Q: A tyrosine sits on a strand of the target, with a short helix nearby and a cysteine-bearing loop just beyond. The target is the alpha subunit of a Thermosipho Fe-hydrogenase, possibly just one domain: MVIKICMGSSCHLKGSYEVVEKIKEMNLEGVKLYGSLCFGKCANGINIEIDGVLISSVTPDNVKEKIEKFLKEGN

The starting minibinder has 81 residues: SSIEEFEIPPGPDSEDYFRIEFDKKTDTFSYYVNRDGELRRVTKEEAIEEAREIFKDDPEDFDDFVLILNQMAELLKKLAN

Here is the predicted structure of the unmutated complex.
């Protein structure tokens, strides 16, 4: 499973760091985590991609729930 | 595994990337640059100079890279402990 996190531009940089921290604390097996510099489109929160599927409006407080929902629905 | 890692491509479609590794057994950081399919171990300073050339026309992206590199190094060490 590949997770890409938008870490570009200054508008959401600190929130992206906290999102990375939350994802790593989940200790998911077989997860490869990438930071992307080119995502400067920070309209409403942080975007992540899980295996190419875009998940928007991610925050440190909701990222665990959004990933868990993705895993349930993509099972 | 004793190694925590994080990879930073310079763009979303790039097959090139920078890698940071922290090995909790040795308490050491390692830095790598992958370009054109060749992975090279580099110093932190060499990684930053490589990024300076890549982002020479985009100083905001260069500044973002340095910040991400430093913050991710701290996070990897925190998570290993």
């Amino acid at each position: 499973m590949v997770i890409k996190i938008c870490m570009g531009s200054s508008c959401h940089l600190k929130g992206s760091y906290e999102v990375v921290e939350k994802i790593k604390e989940m200790n998911l097996e077989g997860v490869k985590l990438y930071g992307s510099l080119c995502f400067g489109k920070c309209a409403n929160g942080i975007n992540i991609e899980i295996d190419g599927v875009l998940i928007s409006s991610v925050t440190p407080d909701n990222v665990k729930e959004k990933i868990e929902k993705f895993l349930k629905e993509g099972n | 595994s004793s190694i925590e890692e994080f990879e930073i491509p310079p763009g979303p479609d790039s097959e090139d990337y920078f890698r940071i590794e922290f090995d909790k057994k040795t308490d050491t950081f390692s830095y790598y640059v992958n370009r054109d399919g060749e992975l090279r171990r580099v110093t932190k300073e060499e990684a930053i100079e490589e990024a300076r050339e890549i982002f020479k026309d985009d100083p905001e992206d260069f500044d973002d890279f340095v910040l991400i590199l430093n913050q991710m190094a701290e996070l990897l060490k925190k998570l290993a402990n």

How do they meet?

A: The binder's first strand runs alongside that tyrosine, target Y34, and its neighbor G35. The binder's second helix lies across target M7, Y17, V20, E21 and K24. All structures and outcomes here are computed, and none has been checked by experiment.

Q: Round 1 mutates the binder with E4Q/P12K/Q71R. What happens?

A: Predicted binding is about the same, so the start remains the running best. Position 4 gives up its salt bridge to target K24, and position 12 trades contact with target C38 for a brush with K4. R71 rests against target Y17, as the glutamine does.

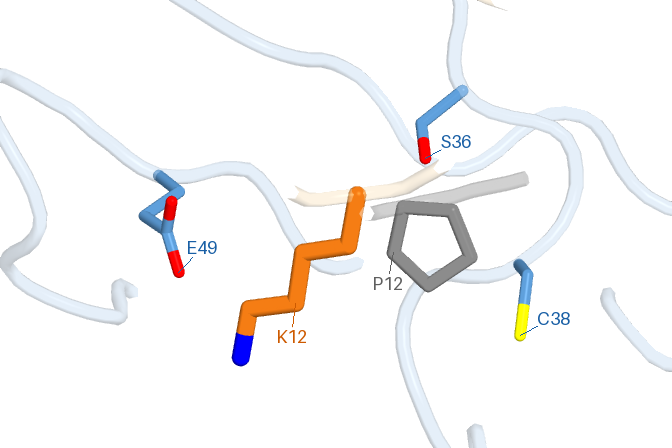
P12K is shown with target S36, C38 and E49, with the old side chain gray, the new one orange and target residues blue. Only one of the repeated predictions is pictured each time, with dashes for its possible hydrogen bonds; the text follows the consensus of the predictions, so the two can differ.

Q: What about L67I, on the second helix, in round 2?

A: It is predicted to strengthen binding and becomes the running best. The leucine has no steady partner, whereas isoleucine reaches target L13, and binder D64 gains a hydrogen bond to target S10. Branching nearer the backbone may fit this hydrophobic spot better.

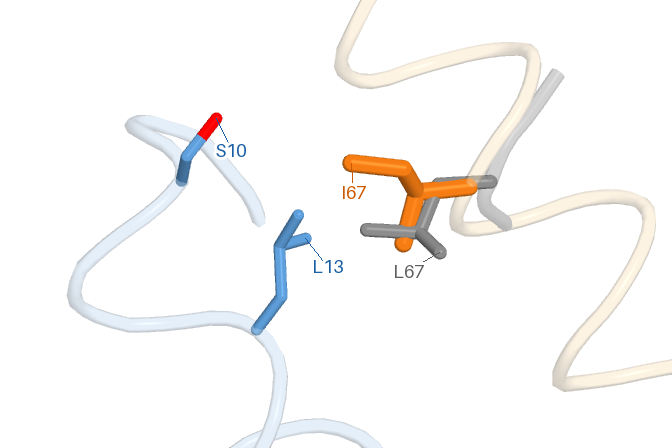
L67I is shown with target S10 and L13.

Q: Round 3 tries E60W/D61M on the same helix.

A: The predicted effect is negative. Tryptophan only grazes target S9, like the glutamate, while position 61 moves from target F39 to L37. Binder I67 and I68 lose target L13, and D64 switches its hydrogen bond from S10 to S9, suggesting that the helix shifts.

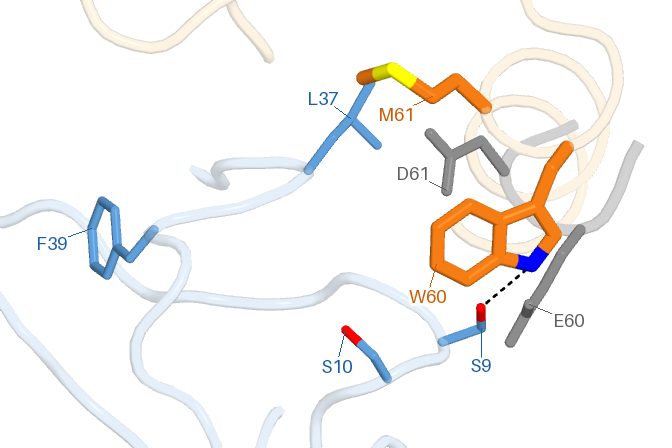
E60W/D61M is shown with target S9, S10, L37 and F39.

Q: And E7V/D61K/I68Y in round 4?

A: These are expected to reduce affinity, and the binder can no longer be placed reliably. In the running best, E7 forms a salt bridge with target K32, D61 touches F39, and I68 nestles among M7, L13 and L37. Tyrosine might crowd that patch, but any of the mutations could be responsible.

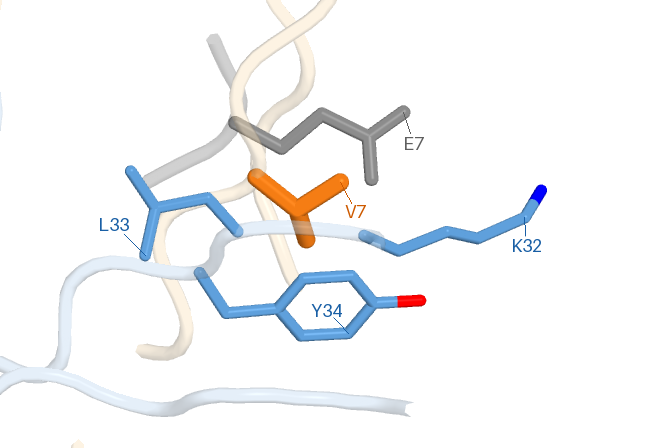
E7V is shown with target K32, L33 and Y34.

Q: Round 5 changes the first strand with F6N/I8L.

A: This variant is predicted to bind far worse, with no dependable docking. Binder F6 ordinarily sits against target V20, L33, Y34 and G35, while I8 hardly meets G35. Putting a small polar amide on that hydrophobic surface is the likelier cause.

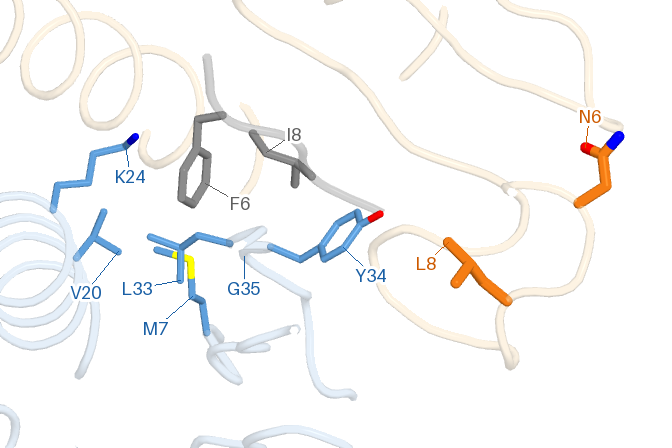
F6N/I8L is overlaid on the earlier design's pose, with target M7, V20, L33 and Y34.

Q: How does E5L fare in round 6?

A: It is predicted to weaken binding. The backbone hydrogen bond from position 5 to target K24 disappears, along with binder E7's salt bridge to K32 and D64's bond to S10. Leucine may sit poorly near these lysines and disturb the strand.

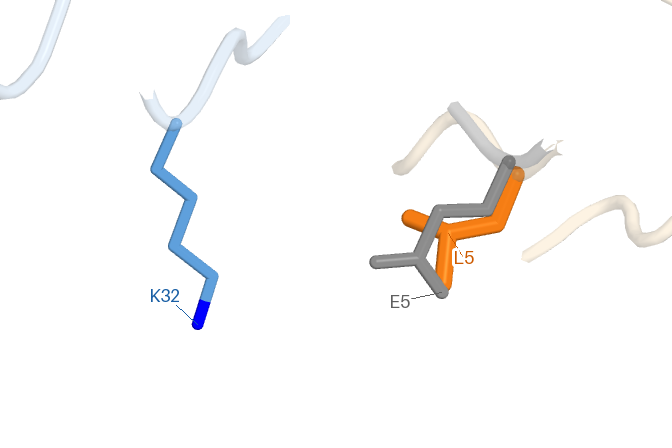
E5L is shown with target K32.

Q: Round 7 combines P10V, in a loop, with M72V/L76Y on the second helix.

A: Affinity is expected to fall. Position 10 loses a faint contact, V72 no longer settles against target Y17 and V20, and Y76 only skims K24, where leucine makes firm contact. Binder E5's bond to K24 also goes. Poorer helix packing is a plausible explanation.

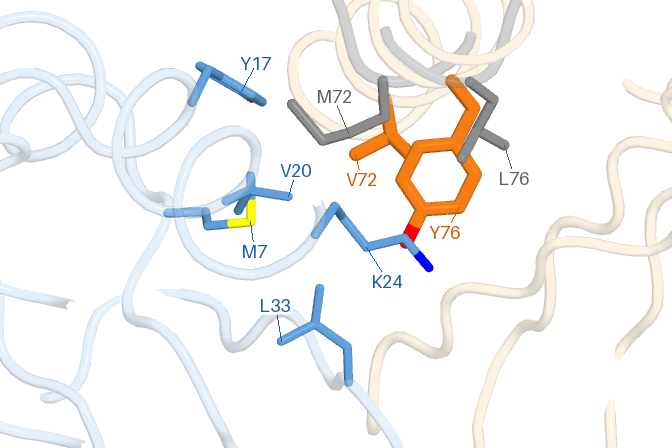
M72V/L76Y is shown with target M7, Y17, V20, K24 and L33.

Q: What does the loop mutation G11K do in round 8?

A: It leaves predicted binding essentially unchanged and is not kept. Glycine brushes target S36, L37 and F39, while lysine brushes only S36 and finds no charged partner.

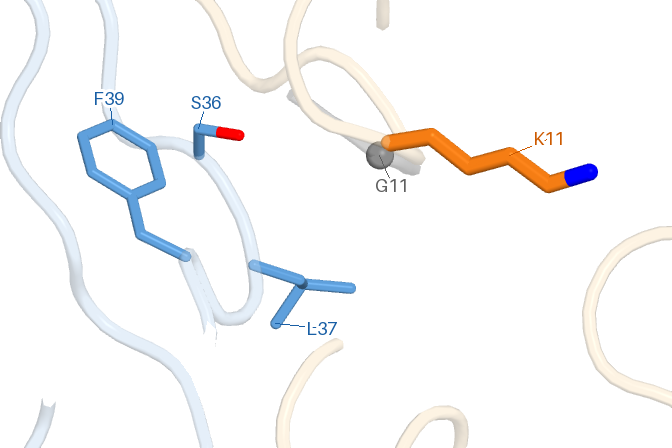
G11K is shown with target S36, L37 and F39.

Q: Round 9 brings P9L/P12K/K25R.

A: The predicted effect is strongly positive, making this the running best. L9 keeps proline's contacts with target Y34 and S36, adds K4, and pairs its backbone with G35 and L37. Unlike proline, leucine has a backbone NH to donate.

Position 12, previously peripheral, now makes backbone hydrogen bonds to target K4 and S36, lies against F39 and forms a salt bridge with E49. Binder R25 stays clear of the target. Since P12K finds none of these bonds in round 1, the extended strand pairing may be what positions the lysine.

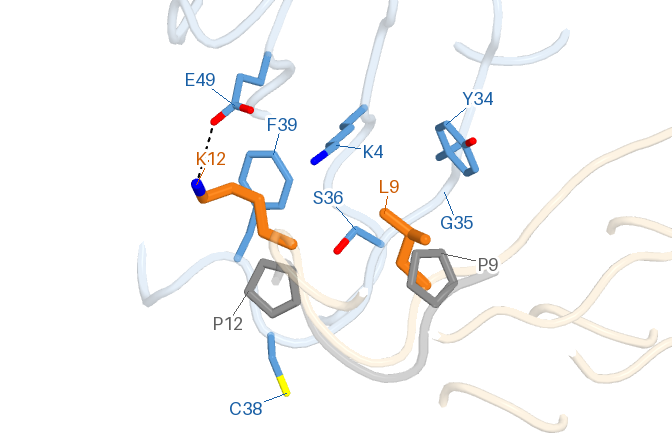
P9L/P12K is shown with target K4, Y34, G35, S36, F39 and E49.

Q: What comes of the helix mutations F55A/Q71M/L79P in round 10?

A: They are predicted to weaken binding. Alanine loses phenylalanine's contact with target L37, and proline, a helix breaker, loses leucine's contact with K24. M71 adds target L13 to Y17, apparently too little to compensate.

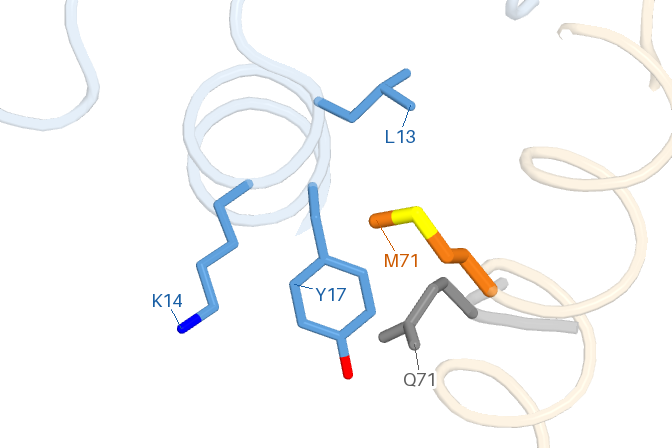
Q71M is shown with target L13, K14 and Y17.

Q: Round 11 tests F6L alone.

A: The design is predicted to bind worse. Leucine keeps target V20 and L33 and picks up K24, but loses M7, Y34 and G35. Binder M72 also leaves V20. Hydrophobicity alone seems insufficient here, and the ring's breadth probably matters.

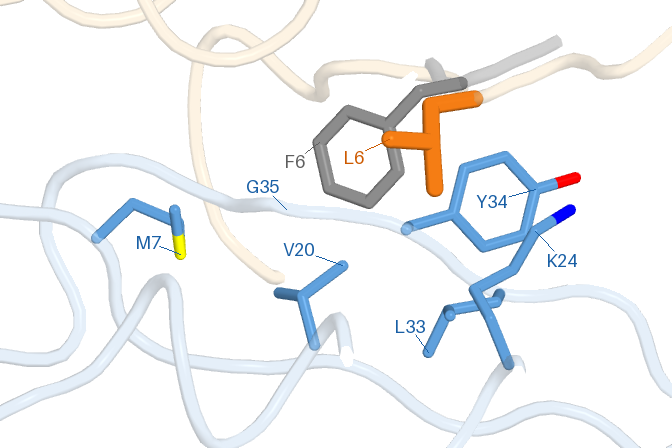
F6L is shown with target M7, V20, K24, L33, Y34 and G35.

Q: And E7G/Q71R in round 12?

A: The pair is expected to enhance affinity and becomes the running best. Glycine gives up the salt bridge to target K32 and the contact with Y34, but extends backbone pairing from G35 to L33. Binder K12 gains a backbone bond to target C38, and the binder's own Y17 meets target Y34.

R71 retains the contact with target Y17. Removing the side chain at 7 may let the strands draw closer, though neither mutation is tested alone.

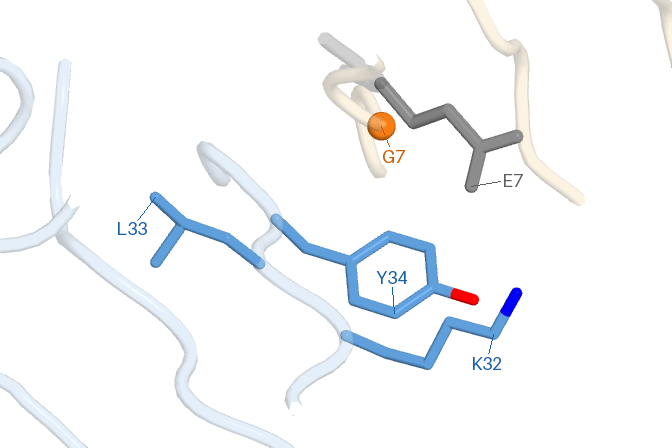
E7G is shown with target K32, L33 and Y34.

Q: Round 13 tries F55L/D61M.

A: The predicted effect is neutral, so the running best stands. Leucine preserves position 55's contact with target L37. M61 settles against L37 and C38 while binder I68 loses L37, perhaps an even exchange.

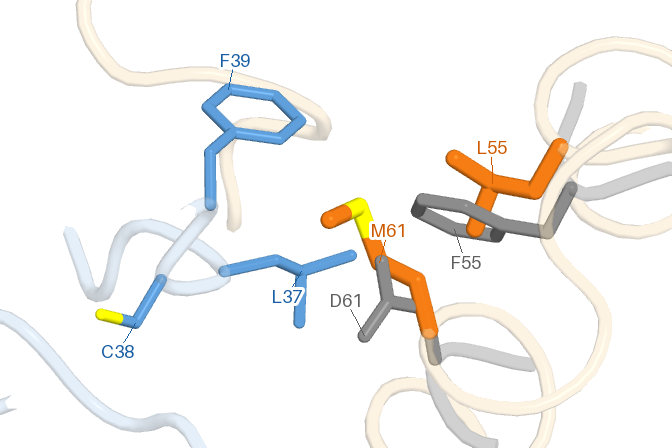
F55L/D61M is shown with target L37, C38 and F39.

Q: What about E5P/G11N/E60Q in round 14?

A: Expected affinity holds steady, and the mutations are not adopted. Proline loses the salt bridge to target K32 but keeps the backbone hydrogen bond to K24, which its carbonyl can still accept. N11 stays peripheral, and Q60 gains a hydrogen bond to target S9.

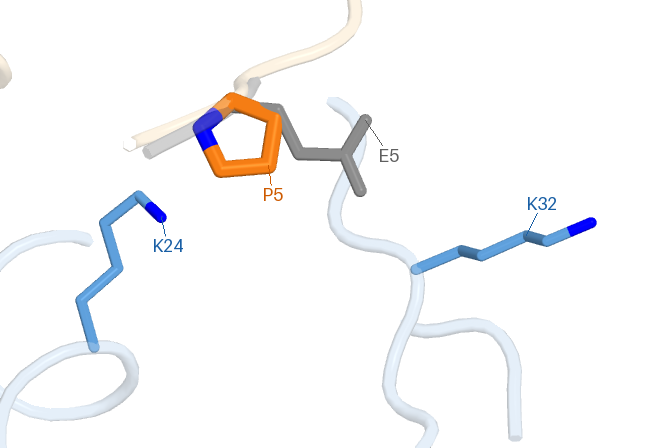
E5P is shown with target K24 and K32.

Q: Round 15 pairs G11N with I68V.

A: There is no clear change in predicted binding, and neither is kept. Position 11 still just grazes target S36 and C38. The shorter valine loses target Y17 but holds M7 and L37, which appears sufficient.

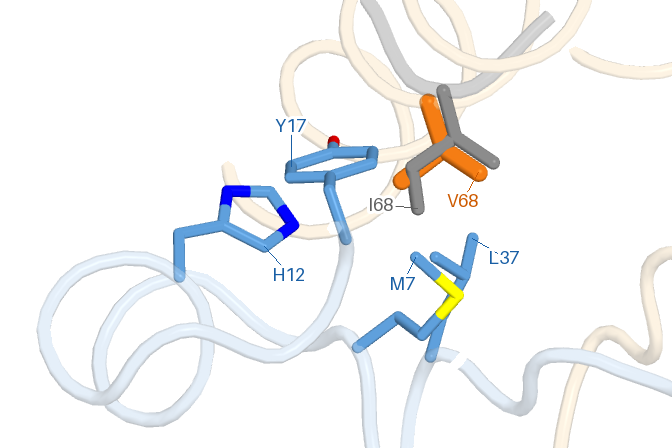
I68V is shown with target M7, H12, Y17 and L37.

Q: How does E5F do in round 16?

A: It is predicted to weaken binding sharply, leaving the binder's placement uncertain. Glutamate here has a backbone bond to target K24 and a salt bridge to K32. Since proline is tolerated in round 14 and leucine is not in round 6, hydrophobic bulk seems a likelier problem than lost charge.

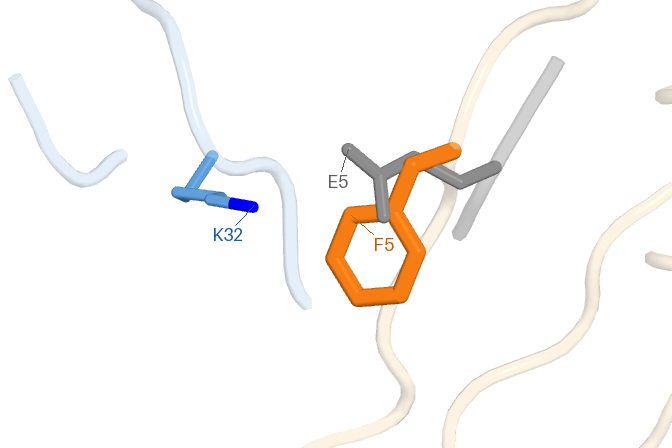
E5F is overlaid on the earlier design's pose, with target K32.

Q: Round 17 introduces L9P/L79R.

A: The predicted effect is strongly negative. Proline touches only target Y34, and its backbone pairing with G35 and L37 is gone. Binder K12 loses its bonds to S36 and C38. R79 stays against target K24 and adds hydrogen bonds to K24 and N27, so the broken strand pairing is the likelier cause.

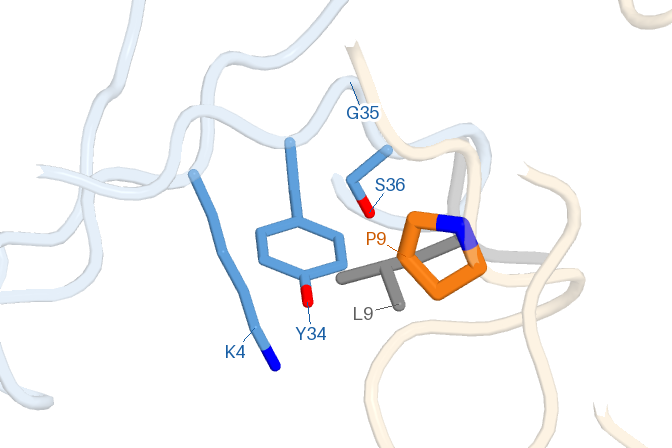
L9P is shown with target K4, Y34, G35 and S36.

Q: What does D61M do alone in round 18?

A: Predicted affinity stays about level, so it is not retained. Methionine lies against target L37, which aspartate only grazes, without evident benefit. This points toward E60W as the trouble in round 3, although the surrounding design differs.

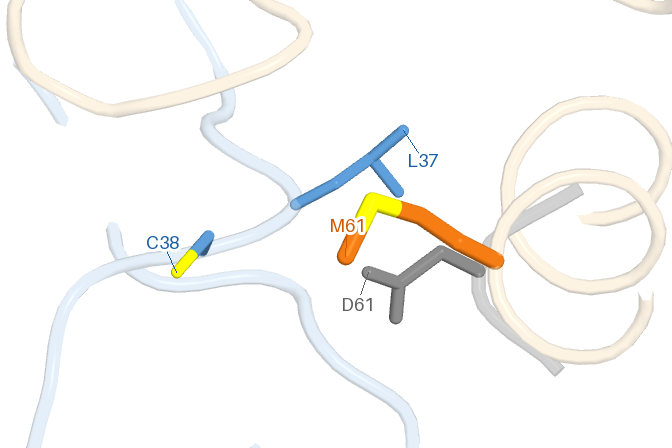
D61M is shown with target L37 and C38.

Q: And L9N/I68L/M72S in round 19?

A: This combination is expected to reduce affinity. N9 keeps the backbone pairing but loses target K4, and L68 preserves isoleucine's contacts. The small, polar S72 loses target V20 and scarcely reaches Y17. Thinner packing at 9 or 72 could account for the result.

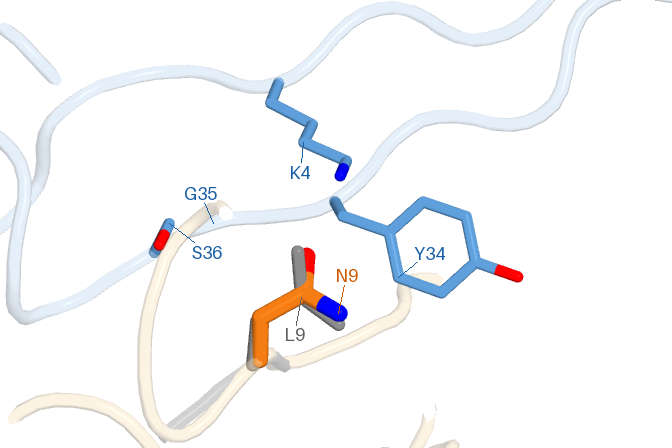
L9N is shown with target K4, Y34, G35 and S36.

Q: Which design comes out best overall?

A: The round 12 design, which is predicted to bind far better than the start. It carries E7G/P9L/P12K/K25R/L67I/Q71R, although I67's early contact with target L13 no longer features: SSIEEFGILPGKDSEDYFRIEFDKRTDTFSYYVNRDGELRRVTKEEAIEEAREIFKDDPEDFDDFVIILNRMAELLKKLAN

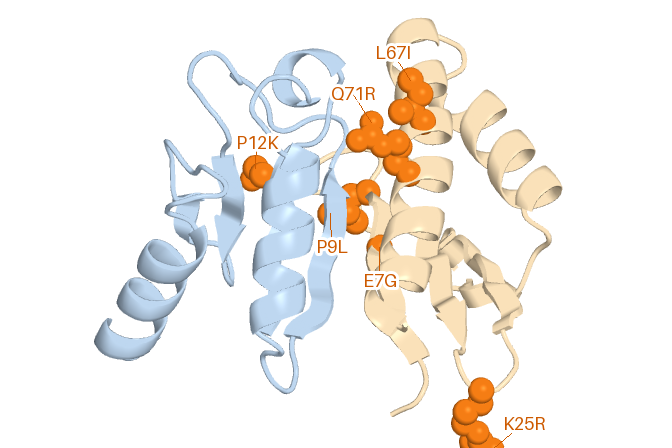
The whole final complex shows the target in pale blue and the binder in pale orange, with side chains that differ from the start as orange spheres.

Q: What does this target want from a binder?

A: The predictions favor a strand that pairs with the target backbone at L33, G35 and L37. On the binder, that means a broad aromatic ring at 6, glycine at 7 and a residue with a free backbone NH at 9, where leucine also adds packing. Lysine at 12 can then reach target E49.

They also favor hydrophobic helix residues: phenylalanine or leucine at 55 against target L37, an aliphatic side chain at 68 against M7 and L37, methionine at 72 over Y17 and V20, and leucine at 79 beside K24. Polar contacts flank these, with binder D64 meeting target S9 and binder K78 meeting target E21.

Positions 11 and 61 appear to offer little gain. The predictions argue against proline at 9, bulky hydrophobic residues at 5 and a smaller side chain at 6, and, less certainly, against shrinking 72.